Our target is an oxidoreductase from Hyphomicrobiales, probably involved in sulfite reduction. The site we are looking at is formed by two helical stretches, the loops that follow them and a bit of strand. It offers a patch of nonpolar side chains, with charged and polar residues around it.

Here is the target sequence: MSDKAHTPSLWTLDGFKENAYTRVETLEDGAASARMLVTLETFLSFEDAQREMIISRIGVELQPGEAVDALLPYLARLPMIALAFPAYTDGRSYSKAQLLRERHGYKGELRATGDVLLDQVAHMLRVGFTVLEVSHQPTIERLARGDLGGIAHAYQPAARTAPASGGYSWRRLAG

And here is the starting design, a minibinder of 65 residues: NGQALREYRRARSYFMELLRKEGGSMSAKRIREWLAILSSLRVAVIEEEEEERRERGEYPHHHHQ

The two are predicted to dock like this:
Amino acid sequence: MSDKAHTPSLWTLDGFKENAYTRVETLEDGAASARMLVTLETFLSFEDAQREMIISRIGVELQPGEAVDALLPYLARLPMIALAFPAYTDGRSYSKAQLLRERHGYKGELRATGDVLLDQVAHMLRVGFTVLEVSHQPTIERLARGDLGGIAHAYQPAARTAPASGGYSWRRLAG
Amino acid sequence: NGQALREYRRARSYFMELLRKEGGSMSAKRIREWLAILSSLRVAVIEEEEEERRERGEYPHHHHQ
């Protein structure tokens, strides 16, 4: 069921949208697409003339360990930058988003990719992400009905009952 | 207003001149990369033309339909 209904995978405050970018590893792999999403390494590997001719159609994805500095000469021309979130504990992509928006005035699309979960959505919007790439089905369903994750429920299942200590086996589930 | 068409024409002119000047020394891989850039820009031109038709009349035959 979900594989057929999963056409929209990009979310914005205006709802889900089509993904205009095709993630590719090389220029040759992008020949059939009007817009390509490439790695930083691939982007920097283009010849200067190649880059100049196609840059208005290129998005670049940065991993958390990759600095924005390599993109600074291109910020006025890049239509999209994606920042990856391979783990929620890595705060570098939040810091990069804030740096791009606040210090460098980046006006293009700023896309969050990787593991995007509902609890991160508010912070991502706050630091300047405008498009979220979501693949976690429960998160997609909640976003579709307007739930933006402002609730700090903390997962507390009702299975938790009275605590115990020592090596004792405890309340199991209740919640 | 025809930005993809201008980009395509610019890239094609640059590549044709590059071939004339350096074609014998270009690797096959480098040639395929340039052809991919031109192909991608052609797809963009087609998409731009389709979008312009929609904006003019929402149908392909908007002039005198």
């Amino acid at each position: 069921m979900s594989d057929k209904a999963h056409t929209p995978s990009l979310w914005t405050l205006d709802g889900f949208k089509e993904n205009a970018y095709t993630r590719v590893e090389t220029l040759e792999d992008g020949a059939a697409s009007a817009r390509m999403l490439v790695t930083l390494e691939t982007f920097l590997s283009f010849e200067d003339a190649q880059r100049e001719m196609i840059i208005s159609r290129i998005g670049v994805e940065l991993q958390p360990g990759e600095a924005v500095d390599a993109l600074l000469p291109y910020l006025a021309r890049l239509p999209m930058i994606a920042l990856a979130f391979p783990a929620y504990t890595d705060g570098r992509s939040y810091s990069k988003a804030q740096l791009l928006r606040e210090r460098h005035g980046y006006k293009g699309e700023l896309r969050a990719t990787g593991d995007v979960l509902l609890d991160q959505v508010a912070h991502m919007l706050r630091v300047g992400f405008t498009v979220l790439e979501v693949s976690h089905q429960p998160t997609i369903e909640r976003l579709a009905r307007g739930d933006l994750g402002g609730i700090a429920h903390a997962y507390q299942p009702a299975a938790r009952t009275a605590p115990a200590s020592g090596g004792y086996s405890w309340r199991r589930l209740a919640g | 207003n025809g930005q993809a068409l201008r980009e395509y024409r610019r890239a094609r002119s640059y590549f044709m001149e590059l071939l004339r000047k350096e074609g014998g020394s270009m690797s096959a891989k480098r040639i395929r990369e340039w052809l991919a850039i031109l192909s991608s820009l052609r797809v963009a031109v087609i998409e731009e033309e389709e979008e312009e038709r929609r904006e003019r009349g929402e149908y392909p035959h908007h002039h005198h339909q």

Every structure and outcome you will hear about is computed, and none is measured in an experiment.

The binder meets the site with two helices. On the first, R10, A11 and Y14 gather around the target's M53, while E7 reaches the target's S56 and R57. On the second, W34 and I37 lie against the target's Q50 and its nonpolar neighbours, and A36, S39, S40 and V43 follow the target's stretch from A31 to A34. The binder's R30 and R32 form salt bridges with the target's E47 and E28, respectively. Each variant is made from the best design so far and compared with it. I call that design the reference.

We begin with E7R and L41Y, a pair predicted to be deleterious. In the reference, the binder's E7 hydrogen-bonds to the target's S56 and forms a salt bridge with its R57, while L41 only grazes the target's M53, I54 and R57. In the variant, the binder sits differently, and neither new side chain holds a contact. An arginine facing R57 would turn attraction into repulsion, though the bulky tyrosine may contribute too.

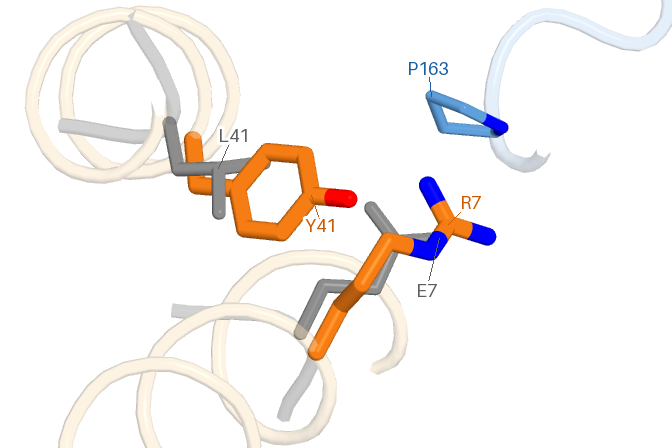
L41Y and E7R are shown with the target's P163, with old side chains in gray, new ones in orange and target residues in blue. Each close-up shows one of several predicted models, with close polar atoms joined by dashes; only those that persist from model to model count as bonds in the text.

Y14F with R30G gives a large predicted loss. The binder's Y14 normally rests on the target's A49 and M53, and R30 pairs with the target's E47. After the mutations, the model cannot place the binder reliably. Glycine removes the salt bridge and tends to loosen a helix, while phenylalanine keeps the ring but drops the hydroxyl. We cannot separate their effects here.

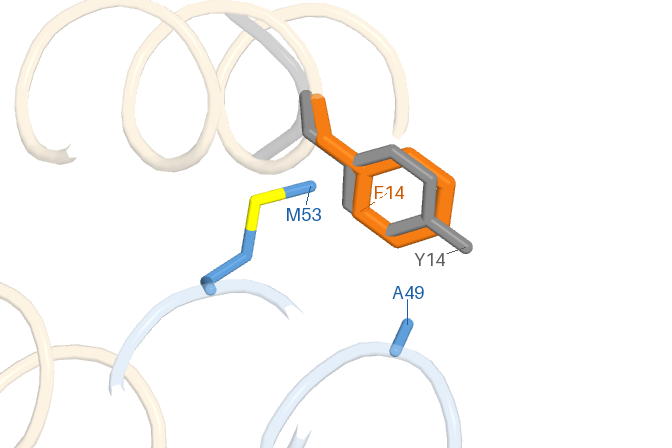
Y14F is overlaid on the reference pose beside the target's A49 and M53.

Now take I37H and V43S: by the model, this variant is much less likely to bind. The binder's I37 nestles among the target's L27, Q50 and I54, and V43 covers the target's loop from A32 to A34. Both replacements are more polar, and no dependable complex emerges. Plausibly, these surfaces need nonpolar partners.

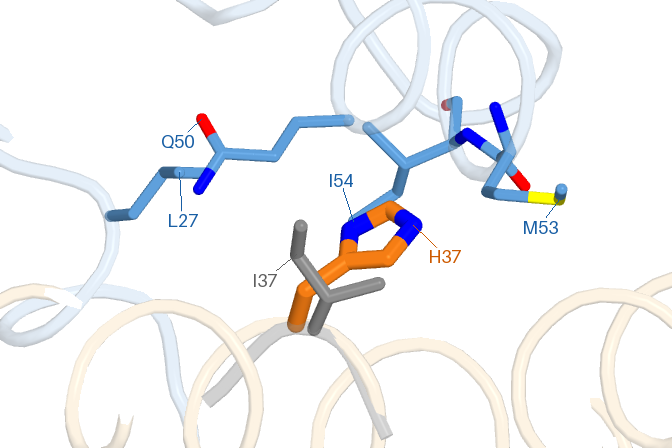
I37H is overlaid on the reference pose among the target's L27, Q50, M53 and I54.

A11L together with K29R is predicted to impair binding. The binder's A11 sits directly against the target's M53, whereas K29 just brushes the target's E28. The variant docks another way, with L11 skimming the target's W170 and R29 making no lasting contact. Leucine may be too large for the space beside M53, although it is not tested alone.

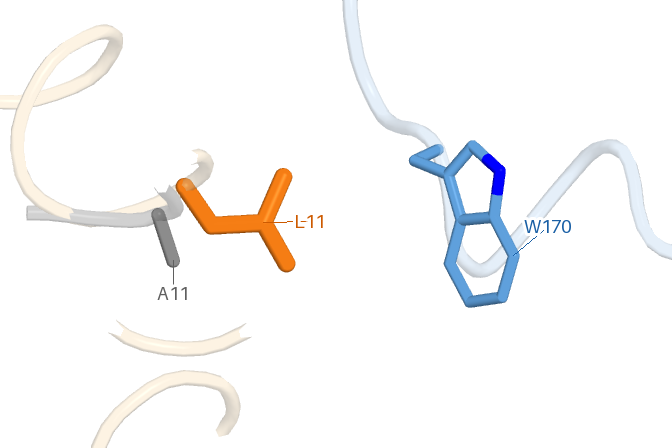
A11L appears with the target's W170.

Pairing Y14F with A44E brings a predicted loss. In the reference, Y14 lies on the target's A49 and M53, and A44 on its R57. The binder now shifts, leaving F14 and E44 in faint contact with the target's G167 and R171, respectively. You might expect a glutamate near R57 to make a salt bridge, but none appears. Both variants carrying Y14F fare worse, so the hydroxyl may matter, but each has a second mutation.

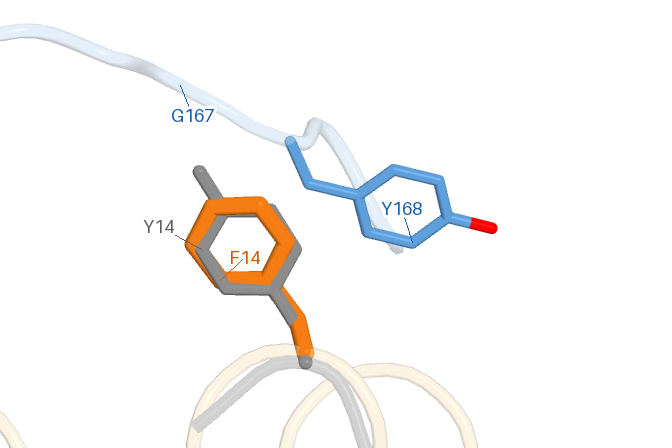
Y14F is drawn with the target's G167 and Y168.

Next come A11Q and V43L, which are predicted to be strongly deleterious. The binder's A11 fits against the target's M53, and V43 against its A32, S33 and A34. With both side chains enlarged, the model finds no convincing placement. Crowding is a reasonable guess, and it would also fit the earlier result with leucine at position 11.

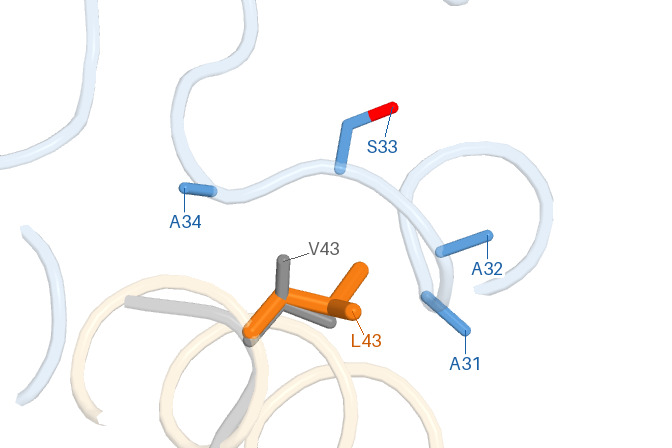
V43L is overlaid on the reference pose along the target's A31, A32, S33 and A34.

I37Y, on its own, produces a large predicted loss. The isoleucine's contacts with the target's L27, Q50 and I54 disappear, and the binder relocates so that Y37 lies against the target's A162 and W170. Here we can assign the effect to one position. The original niche seems to suit a compact, branched hydrocarbon better than a ring with a polar group, whether tyrosine or histidine.

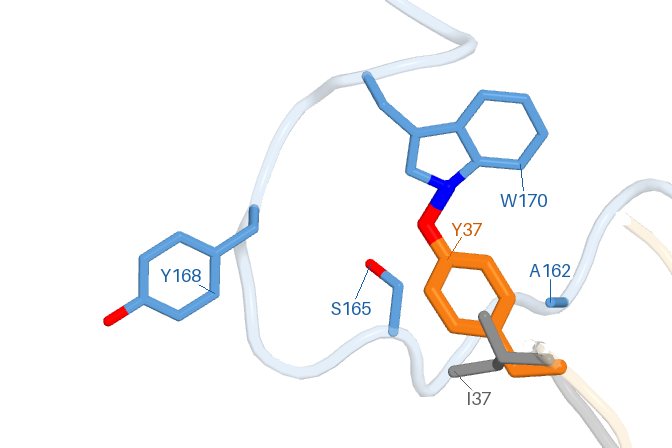
I37Y is shown with the target's A162, S165, Y168 and W170.

With R32Q and V43I, the model makes binding much less likely. The binder's R32 had a salt bridge to the target's E28, and V43 lay along the target's A32 to A34. In the altered pose, Q32 only skims the target's A122, G149 and G150, and I43 its R145. Glutamine cannot supply the charge, and isoleucine adds bulk against the loop, so either could be responsible.

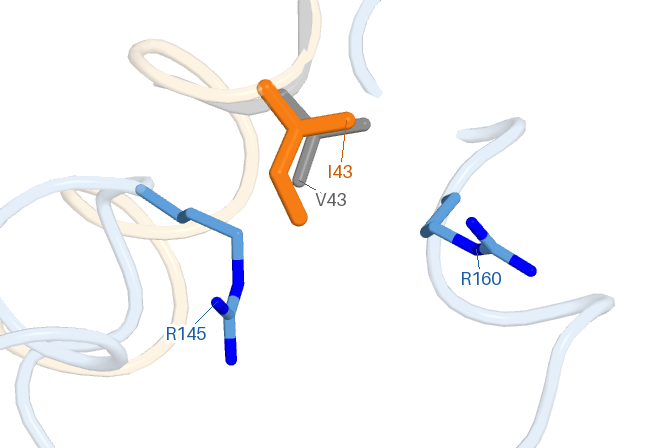
V43I appears with the target's R145 and R160.

A4E and R30E together are predicted to impair binding severely. In the reference, A4 is at the fringe, just reaching the target's R57, while R30 pairs with the target's E47. The binder changes pose, and neither glutamate finds a stable partner. The likelier cause is the charge reversal at position 30, which would put acid against acid.

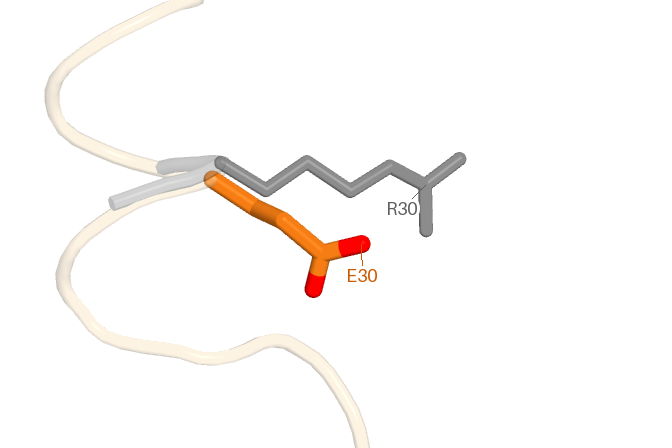
R30E is shown with no target residue near enough to draw.

What about R30F alone? It is predicted to be strongly deleterious. The binder's arginine both leans on the target's E47 and balances its charge, and with phenylalanine there the model settles on no reliable pose. Bulk is apparently no substitute. Glycine, glutamate and phenylalanine all lack the positive charge, and all accompany large predicted losses, which points to the salt bridge.

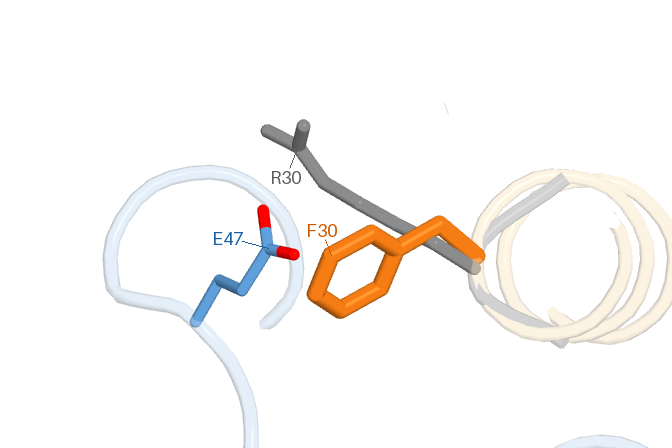
R30F is overlaid on the reference pose next to the target's E47.

Y14A combined with I37L gives a large predicted loss. Alanine removes the ring that covers the target's A49 and M53, and leucine moves the branch point of the side chain lodged among its L27, Q50 and I54. The binder's placement becomes uncertain. Shape may matter at position 37, but the missing ring could be enough to explain this.

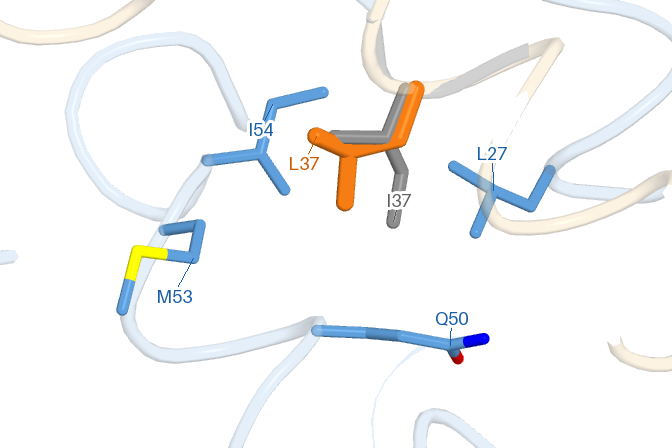
I37L is drawn among the target's L27, Q50, M53 and I54.

Now take Y8F and E55A, a pair predicted to be beneficial. Position 8 is on the binder's first helix and position 55 on its second, and neither holds a contact with the target before or after. The contacts therefore do not explain the gain. Alanine favors helices, so an effect on the binder's own fold is conceivable. Both mutations enter the reference.

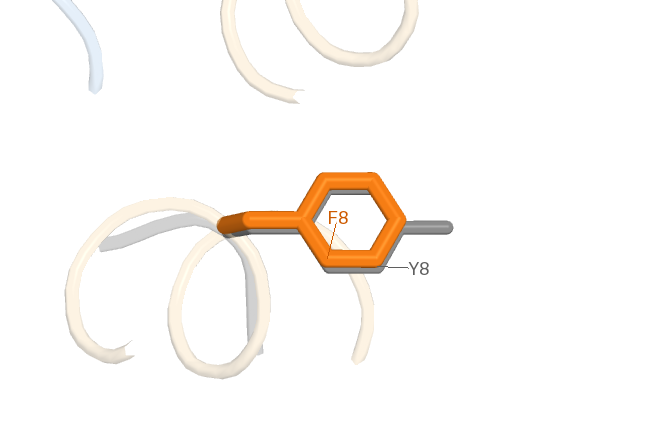
Y8F is shown with no target residue close enough to include.

On that background, N1P is predicted to improve binding. This residue lies in the loop at the very start of the binder, and neither asparagine nor proline engages the target consistently. Proline restricts the backbone and might order the approach to the first helix, but the contacts offer no explanation. We carry N1P forward.

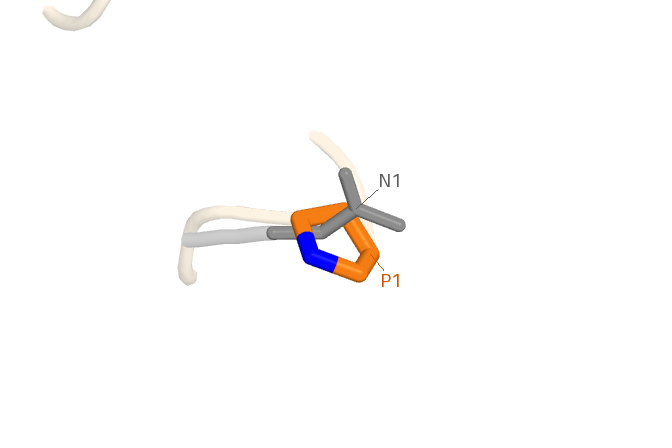
N1P appears with no target residue within drawing range.

A36R makes the design much less likely to bind, by the model. The binder's A36 tucks against the target's E28 and A31, and with arginine there, no trustworthy pose remains. An arginine near E28 sounds attractive, but the helix probably lies too close to the target here to admit a long side chain.

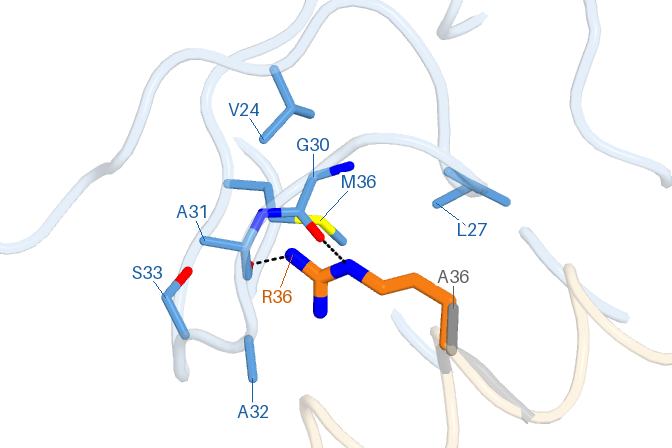
A36R is shown with the target's V24, L27, G30, A31, A32, S33 and M36.

S39A with E52A yields a predicted gain. The binder's S39 touches the target's A31 and hydrogen-bonds to its backbone. Alanine gives up that bond and keeps the packing, so the bond appears dispensable. Position 52, farther along the binder's second helix, has no persistent target contact in either form. Both alanines may steady the helix, and a methyl group suits the nonpolar A31, but neither mutation can claim the credit alone. Both join the reference.

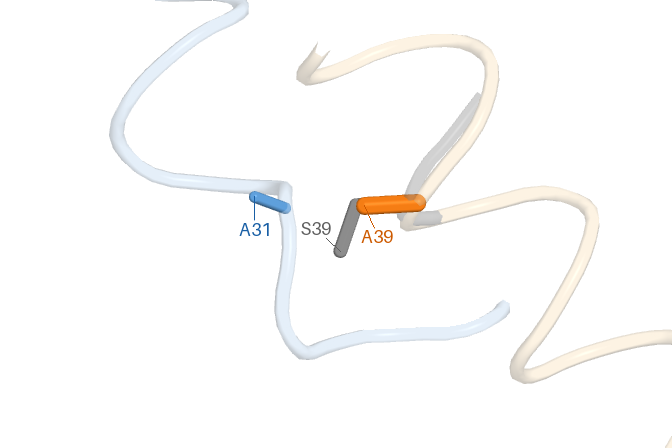
S39A is drawn beside the target's A31.

A4S and A44I together are predicted to be strongly deleterious. The binder's position 4 grazes the target's R57 either way. A44 sits snugly against the target's A34 and R57 in the current reference, whereas I44 only brushes those residues and the target's R35. The binder's L41 now leans on R57, evidently without making up the difference. The larger side chain at position 44 may be propping the helix away from the surface.

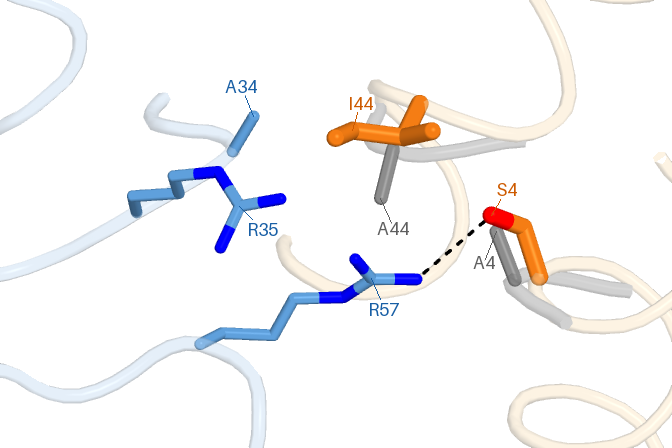
A44I and A4S appear with the target's A34, R35 and R57.

The best design overall thus carries N1P, Y8F, S39A, E52A and E55A. It shows a large predicted gain over the start, and its interface is modelled with confidence.

Here is its sequence: PGQALREFRRARSYFMELLRKEGGSMSAKRIREWLAILASLRVAVIEEEEEARRARGEYPHHHHQ

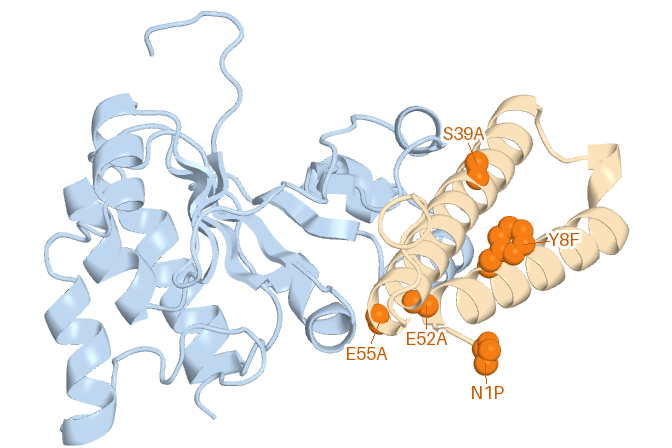
The whole final complex has the target in pale blue, the binder in pale orange and the side chains that differ from the start as orange spheres.

So what does this target want from a binder? The predictions favor a closely fitted, largely nonpolar centre: isoleucine at binder position 37 against the target's L27, Q50 and I54, the aromatic Y14 and W34 over its A49 and M53, and valine at 43 along its loop. Around that centre they favor complementary charges, most clearly the binder's R30 facing the target's E47. The binder's R32 opposite E28, and its E7 opposite R57, fit the same pattern, though that evidence comes from paired mutations. The binder's R10, E33, W34 and S40 keep their contacts in the final design but are never varied.

Where the surfaces come close, the predictions favor alanine, most clearly at binder position 36 and probably at 11, 39 and 44. They argue against adding bulk at those spots, placing rings or polar groups at 37, and removing or reversing the paired charges. The predicted gains come with that interface nearly untouched, and most of the retained mutations lie outside it.